Scientist: How does a helical binder cover exposed hydrophobic side chains when arginines lie all around them? That is the problem posed by this site on an HTH merR-type domain-containing protein from a Phycisphaerales bacterium.

The target is MSSYTTVEAAAKLGTRPSTLLNAIFDRRIPAPPQRFGRAYVWTDLDIEQAAQILGLALGGNWADDDDPEV

The starting binder, an 85-residue minibinder, is SSEARRILRKIFRIFREIARNPDRAEEYRQFIGEYVDIFFFVTGIPPSEELAEELISIAEEMYRKVEEGRMSEDEAIERILRRVQ

Predicted structure:
């Protein structure tokens, strides 16, 4: 299992790092509970939760069911 | 870069929120630190604690001028970008 910076998490979600920080600041998503210093440490679960709550963009399409694109 | 400018605008908004919500100032200052960290990443400026403190100080000075009507927000952002490069 992996851990990610905010920049890396944003890349996996296909969005900007500021979009993730804005969402945390506005309390639209929970802050990742882990930190390294003051920096957030994102897990795969944290990223998945952010994608679900923000409602849309899990960056890459996983074309893994009968959906020809997402 | 446009992302760098978005970050600086958010920092200005946070200074405004501190003025409106002084009881939460410490929480908001922690968020400013997070935005400064990604500012250095997106601009390619090598981070240091000294430069982070300098950026925050410059941004606060420029924010006050904007709030006093002495400068536009766009001008303030451009001045910050010139001074940290």
């Amino acid at each position: 299992m992996s851990s990610y910076t905010t920049v890396e998490a944003a890349a996996k979600l296909g969005t900007r790092p500021s979009t993730l920080l804005n969402a945390i600041f506005d309390r639209r998503i929970p802050a990742p509970p882990q930190r390294f210093g003051r920096a957030y440490v994102w897990t795969d679960l944290d990223i998945e939760q952010a994608a679900q709550i923000l409602g849309l963009a899990l960056g890459g399409n996983w074309a893994d069911d009968d959906d020809p694109e997402v | 870069s446009s992302e760098a400018r978005r970050i600086l605008r958010k920092i200005f908004r946070i200074f405004r929120e501190i003025a409106r919500n002084p009881d939460r100032a410490e929480e908001y200052r922690q968020f400013i630190g997070e935005y400064v960290d990604i500012f250095f990443f997106v601009t390619g400026i090598p981070p240091s604690e000294e430069l982070a403190e300098e950026l925050i100080s410059i941004a606060e000075e420029m924010y006050r001028k904007v709030e006093e009507g002495r400068m536009s927000e766009d001008e303030a952002i451009e001045r910050i970008l010139r001074r940290v490069q």

Colleague: Every structure and binding effect here is computed from modelled interfaces, and none is measured.

Scientist: The binder's Glu3 salt-bridges to target Arg16 and hydrogen-bonds to target Ser18, while its Arg6 sits near that same arginine. With glutamine in place of Glu3 and leucine in place of Arg6, is it a weaker or stronger partner?

Colleague: Weaker, the prediction says, with no reliable placement on the target. Losing the salt bridge may outweigh any relief of repulsion.

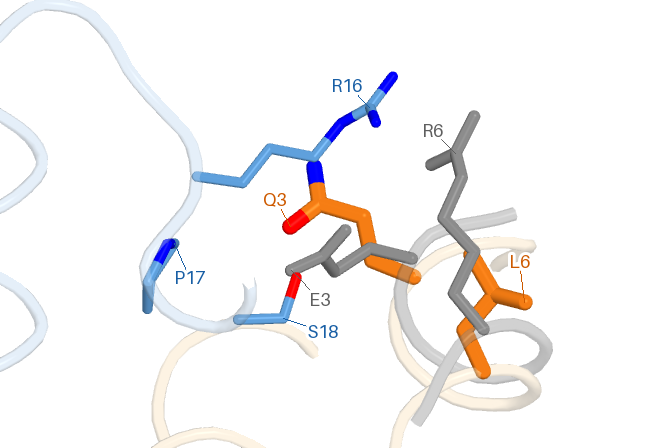
Glutamine at 3 and leucine at 6 near target Arg16 and Ser18, with old side chains gray, new ones orange and target residues blue. Throughout, dashed lines are the polar contacts of just the one model drawn; the text counts only contacts that most of the models share.

Scientist: What happens with threonine in place of Ile14 and methionine in place of Phe41? The originals rest against target Phe25 and Val7, respectively.

Colleague: Predicted binding gets much weaker, and the arrangement is uncertain. Two hydrophobic contacts change together, so either could be responsible.

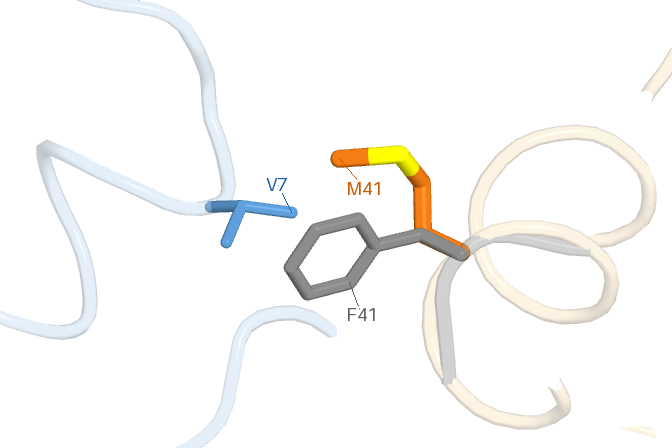
Methionine at 41 by target Val7, overlaid on the earlier pose.

Scientist: What is the net effect of alanine in place of Arg13 and leucine in place of Ile58? Neither original has a steady target contact.

Colleague: A predicted gain, making this the best design so far. The new residues have no steady contact either, though binder Ile38 now reaches target Val7. Removing positive charge might suit this arginine-rich site, but neither mutation is isolated.

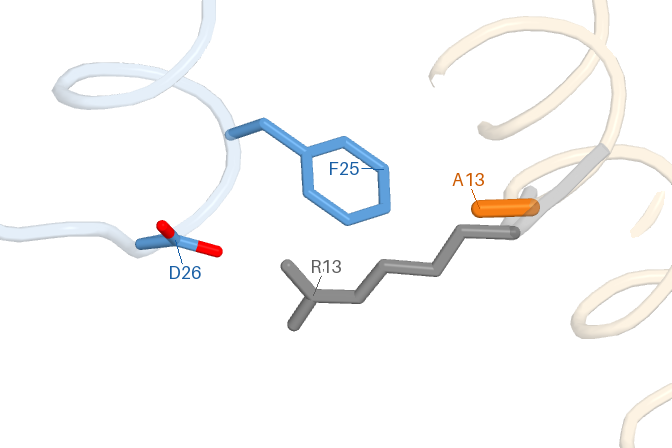
Alanine at 13 near target Phe25 and Asp26.

Scientist: Building on that, is the mutant with phenylalanine in place of Ile38 weaker or stronger? The isoleucine nestles among target Val7, Pro17, Ser18 and Leu21.

Colleague: Far weaker in the model, with no convincing pose. The ring is probably too bulky for that space.

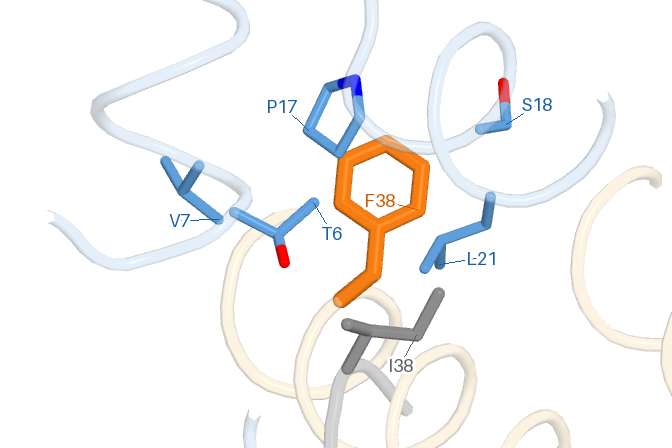
Phenylalanine at 38 among target Val7, Pro17, Ser18 and Leu21.

Scientist: What about leucine in place of the same Ile38, plus glutamate in place of Arg24, a loop residue near the like charge of target Arg27?

Colleague: Expected binding drops sharply, and no dependable complex emerges. Leucine branches farther from the backbone and may fit badly, but the glutamate could also be responsible.

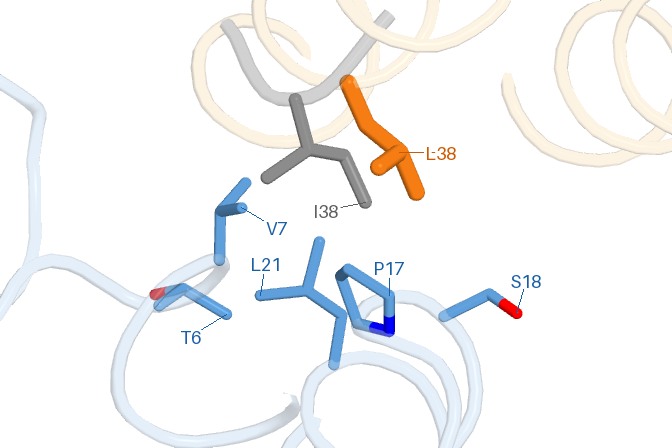
Leucine at 38 beside target Pro17 and Leu21.

Scientist: Binder Gln30 leans on target Arg35, while Glu49 has no steady contact. What is the net effect of tyrosine in place of Gln30 and tryptophan in place of Glu49?

Colleague: A large predicted loss. Yet the tyrosine lies against target Arg35 and Arg38, hydrogen-bonding to the former and to the latter's backbone, while the tryptophan makes no steady contact. The contacts don't explain the loss.

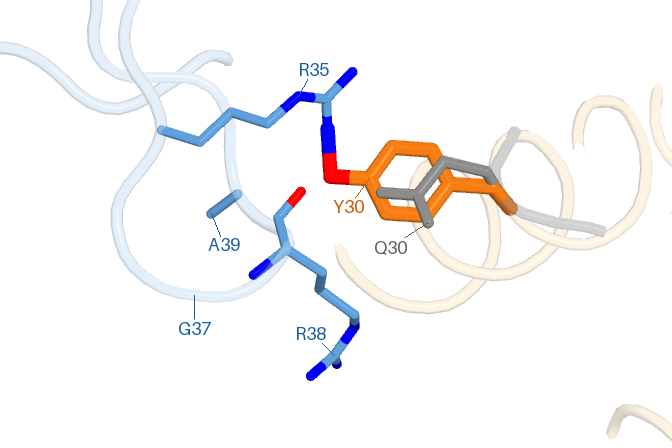
Tyrosine at 30 beside target Arg35 and Arg38.

Scientist: Does tryptophan in place of Glu3, the partner of target Arg16 and Ser18, make a weaker or stronger binder?

Colleague: Much weaker, by prediction, without a settled position. A large neutral ring cannot form the salt bridge and probably disrupts the hydrogen bonds too.

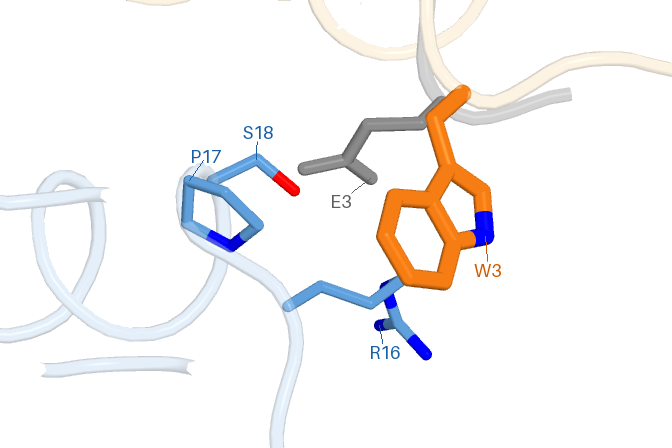
Tryptophan at 3 near target Arg16 and Ser18, overlaid on the earlier pose.

Scientist: What happens with alanine in place of Ile14, which presses against target Phe25?

Colleague: Modelled binding weakens. Alanine only grazes the ring. Binder Gln30 picks up target Tyr40, but binder Lys10 leaves Phe25, and binder Tyr35 loses its hydrogen bonds to the target backbone at Leu21 and Asn22. The isoleucine seems to steady neighbouring contacts.

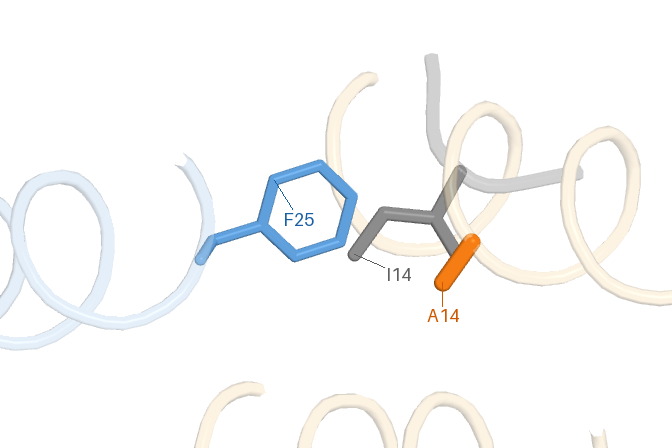
Alanine at 14 beside target Phe25.

Scientist: What is the net effect of arginine in place of Ile14 and leucine in place of Phe31? Both originals touch target Phe25, and Phe31 also meets target Ile24.

Colleague: A heavy predicted loss, with no trustworthy pose. Charge at a hydrophobic contact is a plausible cause, though this pair cannot tell us what leucine does alone.

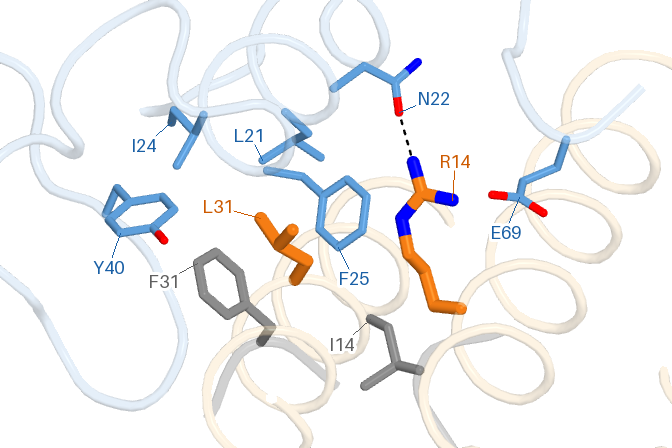
Arginine at 14 and leucine at 31 near target Ile24 and Phe25.

Scientist: Is the binder weaker or stronger with glycine in place of Ile14, opposite target Phe25, and threonine in place of Ser72, a loop residue without steady contacts?

Colleague: Far weaker, as computed, and its placement is unresolved. Glycine offers the ring no side chain and tends to destabilize helices, so it is the likelier cause.

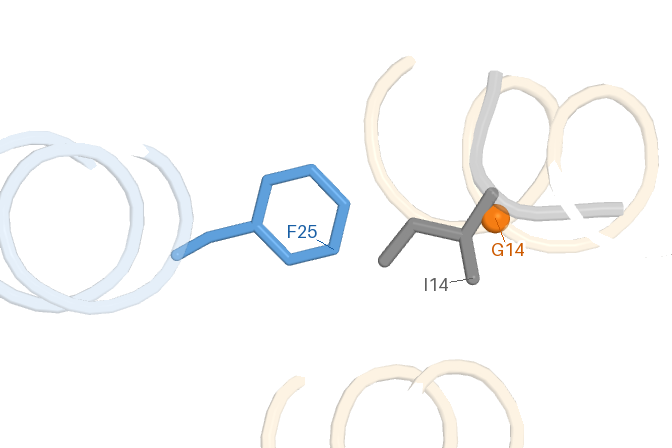
Glycine at 14 opposite target Phe25, overlaid on the earlier pose.

Scientist: What happens with valine in place of Phe41, which touches target Val7, and glutamine in place of Glu49, which has no steady partner?

Colleague: Predicted binding improves, and both mutations join the best design so far. Valine keeps the Val7 contact, and glutamine has none. Binder Lys10 gains target Asn22, while binder Glu34 and Ile38 slip off target Leu21 and Ser18, respectively. A compact residue may let the helix settle differently, though glutamine could contribute.

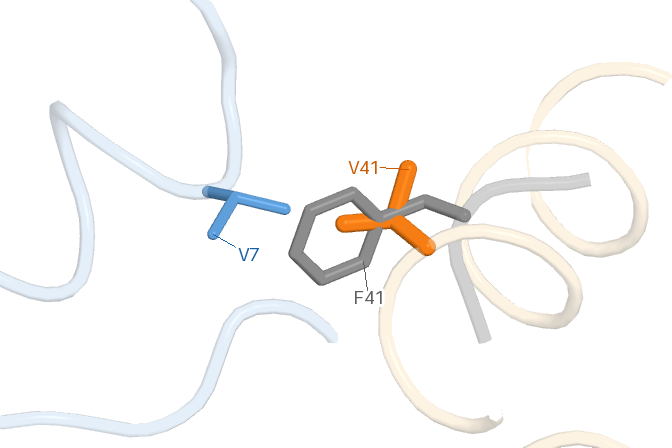
Valine at 41 beside target Val7.

Scientist: What is the net effect of lysine in place of Glu3, still engaged with target Arg16 and Ser18?

Colleague: A large computed loss, with no credible arrangement. Attraction to the arginine presumably becomes repulsion. All three substitutions here remove the negative charge, and each mutant fares worse.

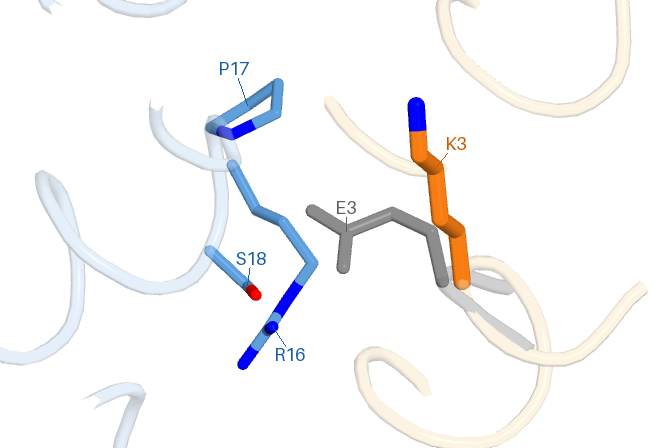
Lysine at 3 near target Arg16 and Ser18, overlaid on the earlier pose.

Scientist: Binder Glu34 salt-bridges to target Arg35 and touches target Tyr40. Binder Tyr35 lies on target Leu21 and hydrogen-bonds to its backbone and to target Asn22. Weaker or stronger with aspartate in place of Glu34 and valine in place of Tyr35?

Colleague: Much weaker, the model suggests, and it finds no firm pose. Aspartate has less reach and valine lacks the hydroxyl, so either could undo these polar contacts.

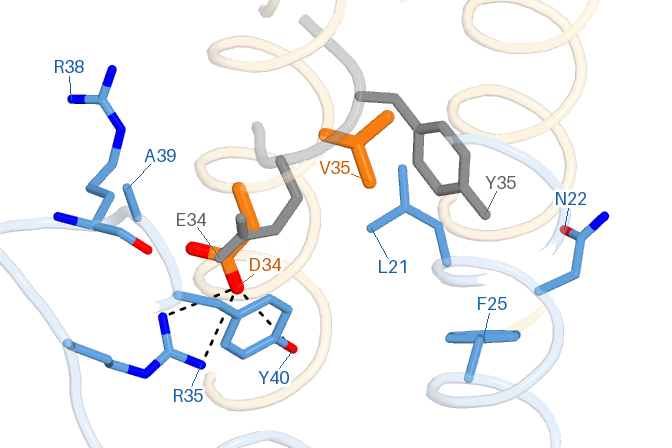
Aspartate at 34 and valine at 35 facing target Leu21, Asn22, Arg35 and Tyr40.

Scientist: What happens with leucine in place of Val41, against target Val7?

Colleague: Predicted binding falls steeply. Leucine still touches Val7, and binder Glu3 and Asp37 even add packing against target Pro17 and Arg38, respectively. Those contacts don't account for it, but valine's compact shape may fit better.

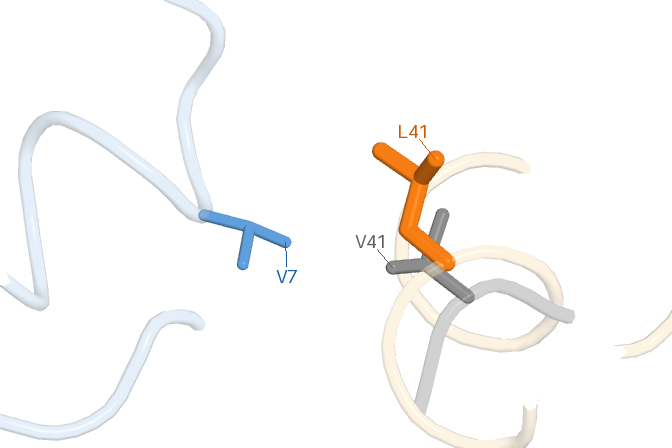
Leucine at 41 beside target Val7.

Scientist: What is the net effect of valine in place of Ile14, on target Phe25, and glutamate in place of Asp37, which salt-bridges to target Arg38?

Colleague: A large expected loss, leaving the pose in doubt. Both mutations are conservative, but a shorter contact with the ring or a longer acid could upset the fit.

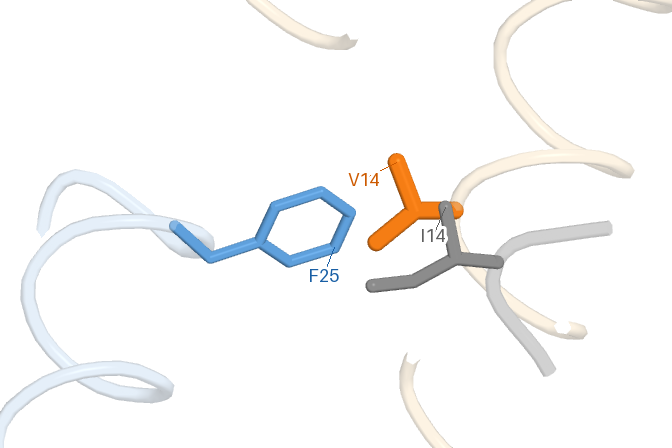
Valine at 14 beside target Phe25.

Scientist: Binder Arg6 lies against target Arg16, and binder Phe31 against target Ile24 and Phe25. Is the mutant with lysine in place of Arg6 and methionine in place of Phe31 weaker or stronger?

Colleague: Weaker, by prediction. Methionine keeps both contacts, but lysine has no steady partner. Binder Glu17 gains target Phe25 and binder Gln30 gains target Arg35 and Arg38, while binder Glu3 loses its packing on Arg16 and its hydrogen bonds to target Ser18. Loosening that end might contribute.

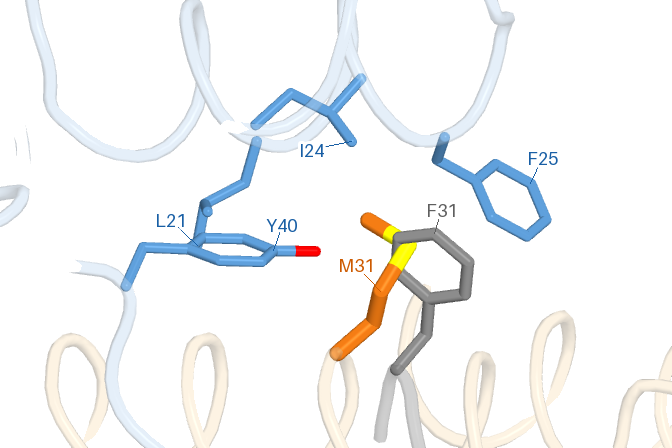
Methionine at 31 beside target Ile24 and Phe25.

Scientist: What happens with valine in place of Ile38, which now touches target Thr6, Pro17 and Leu21?

Colleague: Modelled binding improves, so this becomes the best design so far. Valine keeps all three contacts, though binder Arg9 leaves target Val70. Given the phenylalanine and leucine mutants, I infer a tight space that suits a small side chain branched near the backbone.

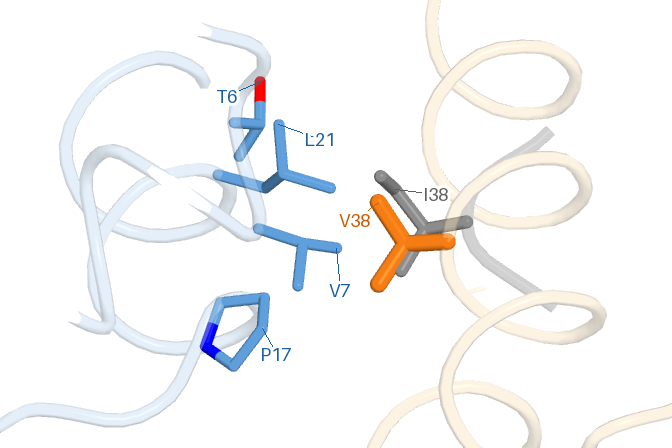
Valine at 38 among target Thr6, Pro17 and Leu21.

Scientist: What is the net effect of lysine in place of Arg6 and glutamate in place of Arg24? The originals face like charges, target Arg16 and Arg27, respectively.

Colleague: A large predicted loss. Lysine remains near Arg16, and glutamate finds no steady partner. Binder Gln30 and Glu34 gain contacts with target Arg35 and the target Tyr40 backbone, but binder Glu3 and Lys10 lose packing on target Ser18 and Asn22. Reversing a charge need not create a salt bridge, though neither mutation is isolated.

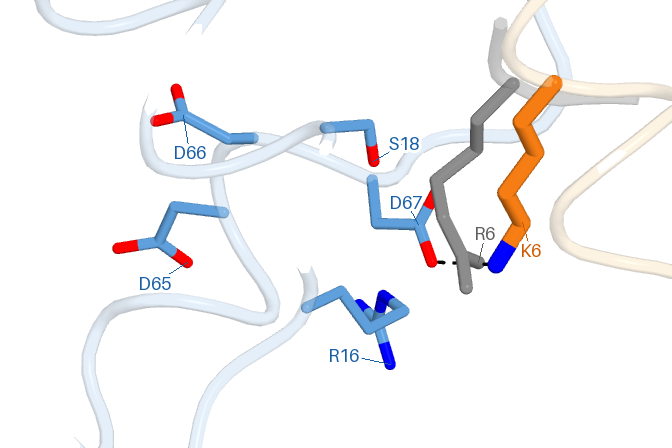
Lysine at 6 near target Arg16 and Ser18.

Scientist: Is the binder weaker or stronger with only leucine in place of Phe31, which rests on target Ile24 and Phe25?

Colleague: Stronger, it is predicted, and the mutation stays. Leucine keeps both contacts and adds target Leu21 and Tyr40. Binder Ala13 and Glu17 reach Phe25, and binder Gln30 hydrogen-bonds to target Arg35, although binder Glu3 loses contacts with target Arg16 and Ser18. Leucine probably seats better than the flat ring, suggesting that arginine at 14 drove the earlier paired loss.

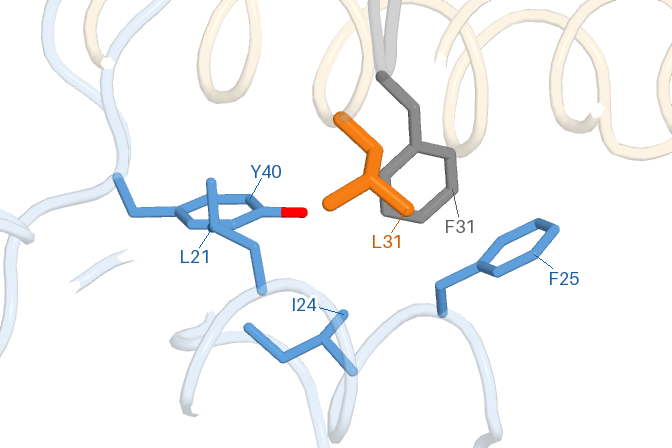
Leucine at 31 among target Leu21, Ile24, Phe25 and Tyr40.

Scientist: Which design is best overall?

Colleague: That last mutant, carrying Ala13, Leu31, Val38, Val41, Gln49 and Leu58. Its modelled interface is confident, and its predicted binding is far better than the starting binder's.

Its sequence is SSEARRILRKIFAIFREIARNPDRAEEYRQLIGEYVDVFFVVTGIPPSQELAEELISLAEEMYRKVEEGRMSEDEAIERILRRVQ

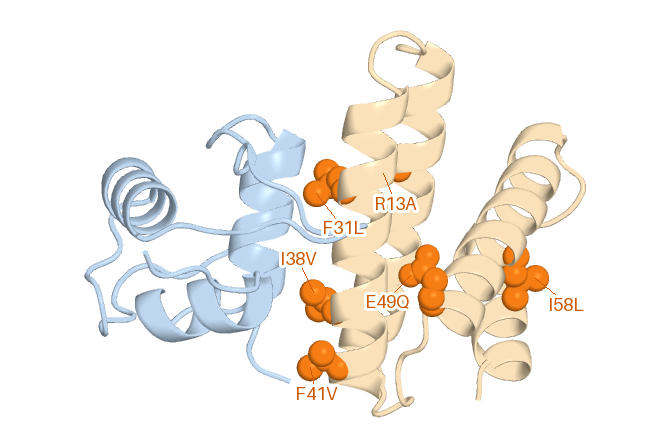
The final complex, with the target pale blue, the binder pale orange and side chains differing from the start as orange spheres.

Scientist: So what does this target want from a binder?

Colleague: The predictions favor a closely fitted hydrophobic center. Binder Ile14 and Tyr28, with Ala13 and Glu17, surround target Phe25, while binder Leu31 spans target Leu21, Ile24, Phe25 and Tyr40. Valine suits position 38, against target Pro17, and also 41, although that residue has no steady contact in the final model.

Around that center they favor polar side chains with enough reach. Binder Tyr35 hydrogen-bonds to target Leu21 and Asn22, binder Glu34 to target Thr6 and Tyr40, and binder Gln30 to target Arg35 and the Gly37 and Arg38 backbone. Binder Glu27 and Glu53 pair with target Arg27 and Arg38, respectively. Glutamate is favored at 3 too, though it ends up against target Val70, so its early salt bridge may not be the whole explanation.

They disfavor shrinking or charging position 14, adding bulk at 38 or 41, and removing the acid at 3. Extra contacts alone are no assurance of better predicted binding.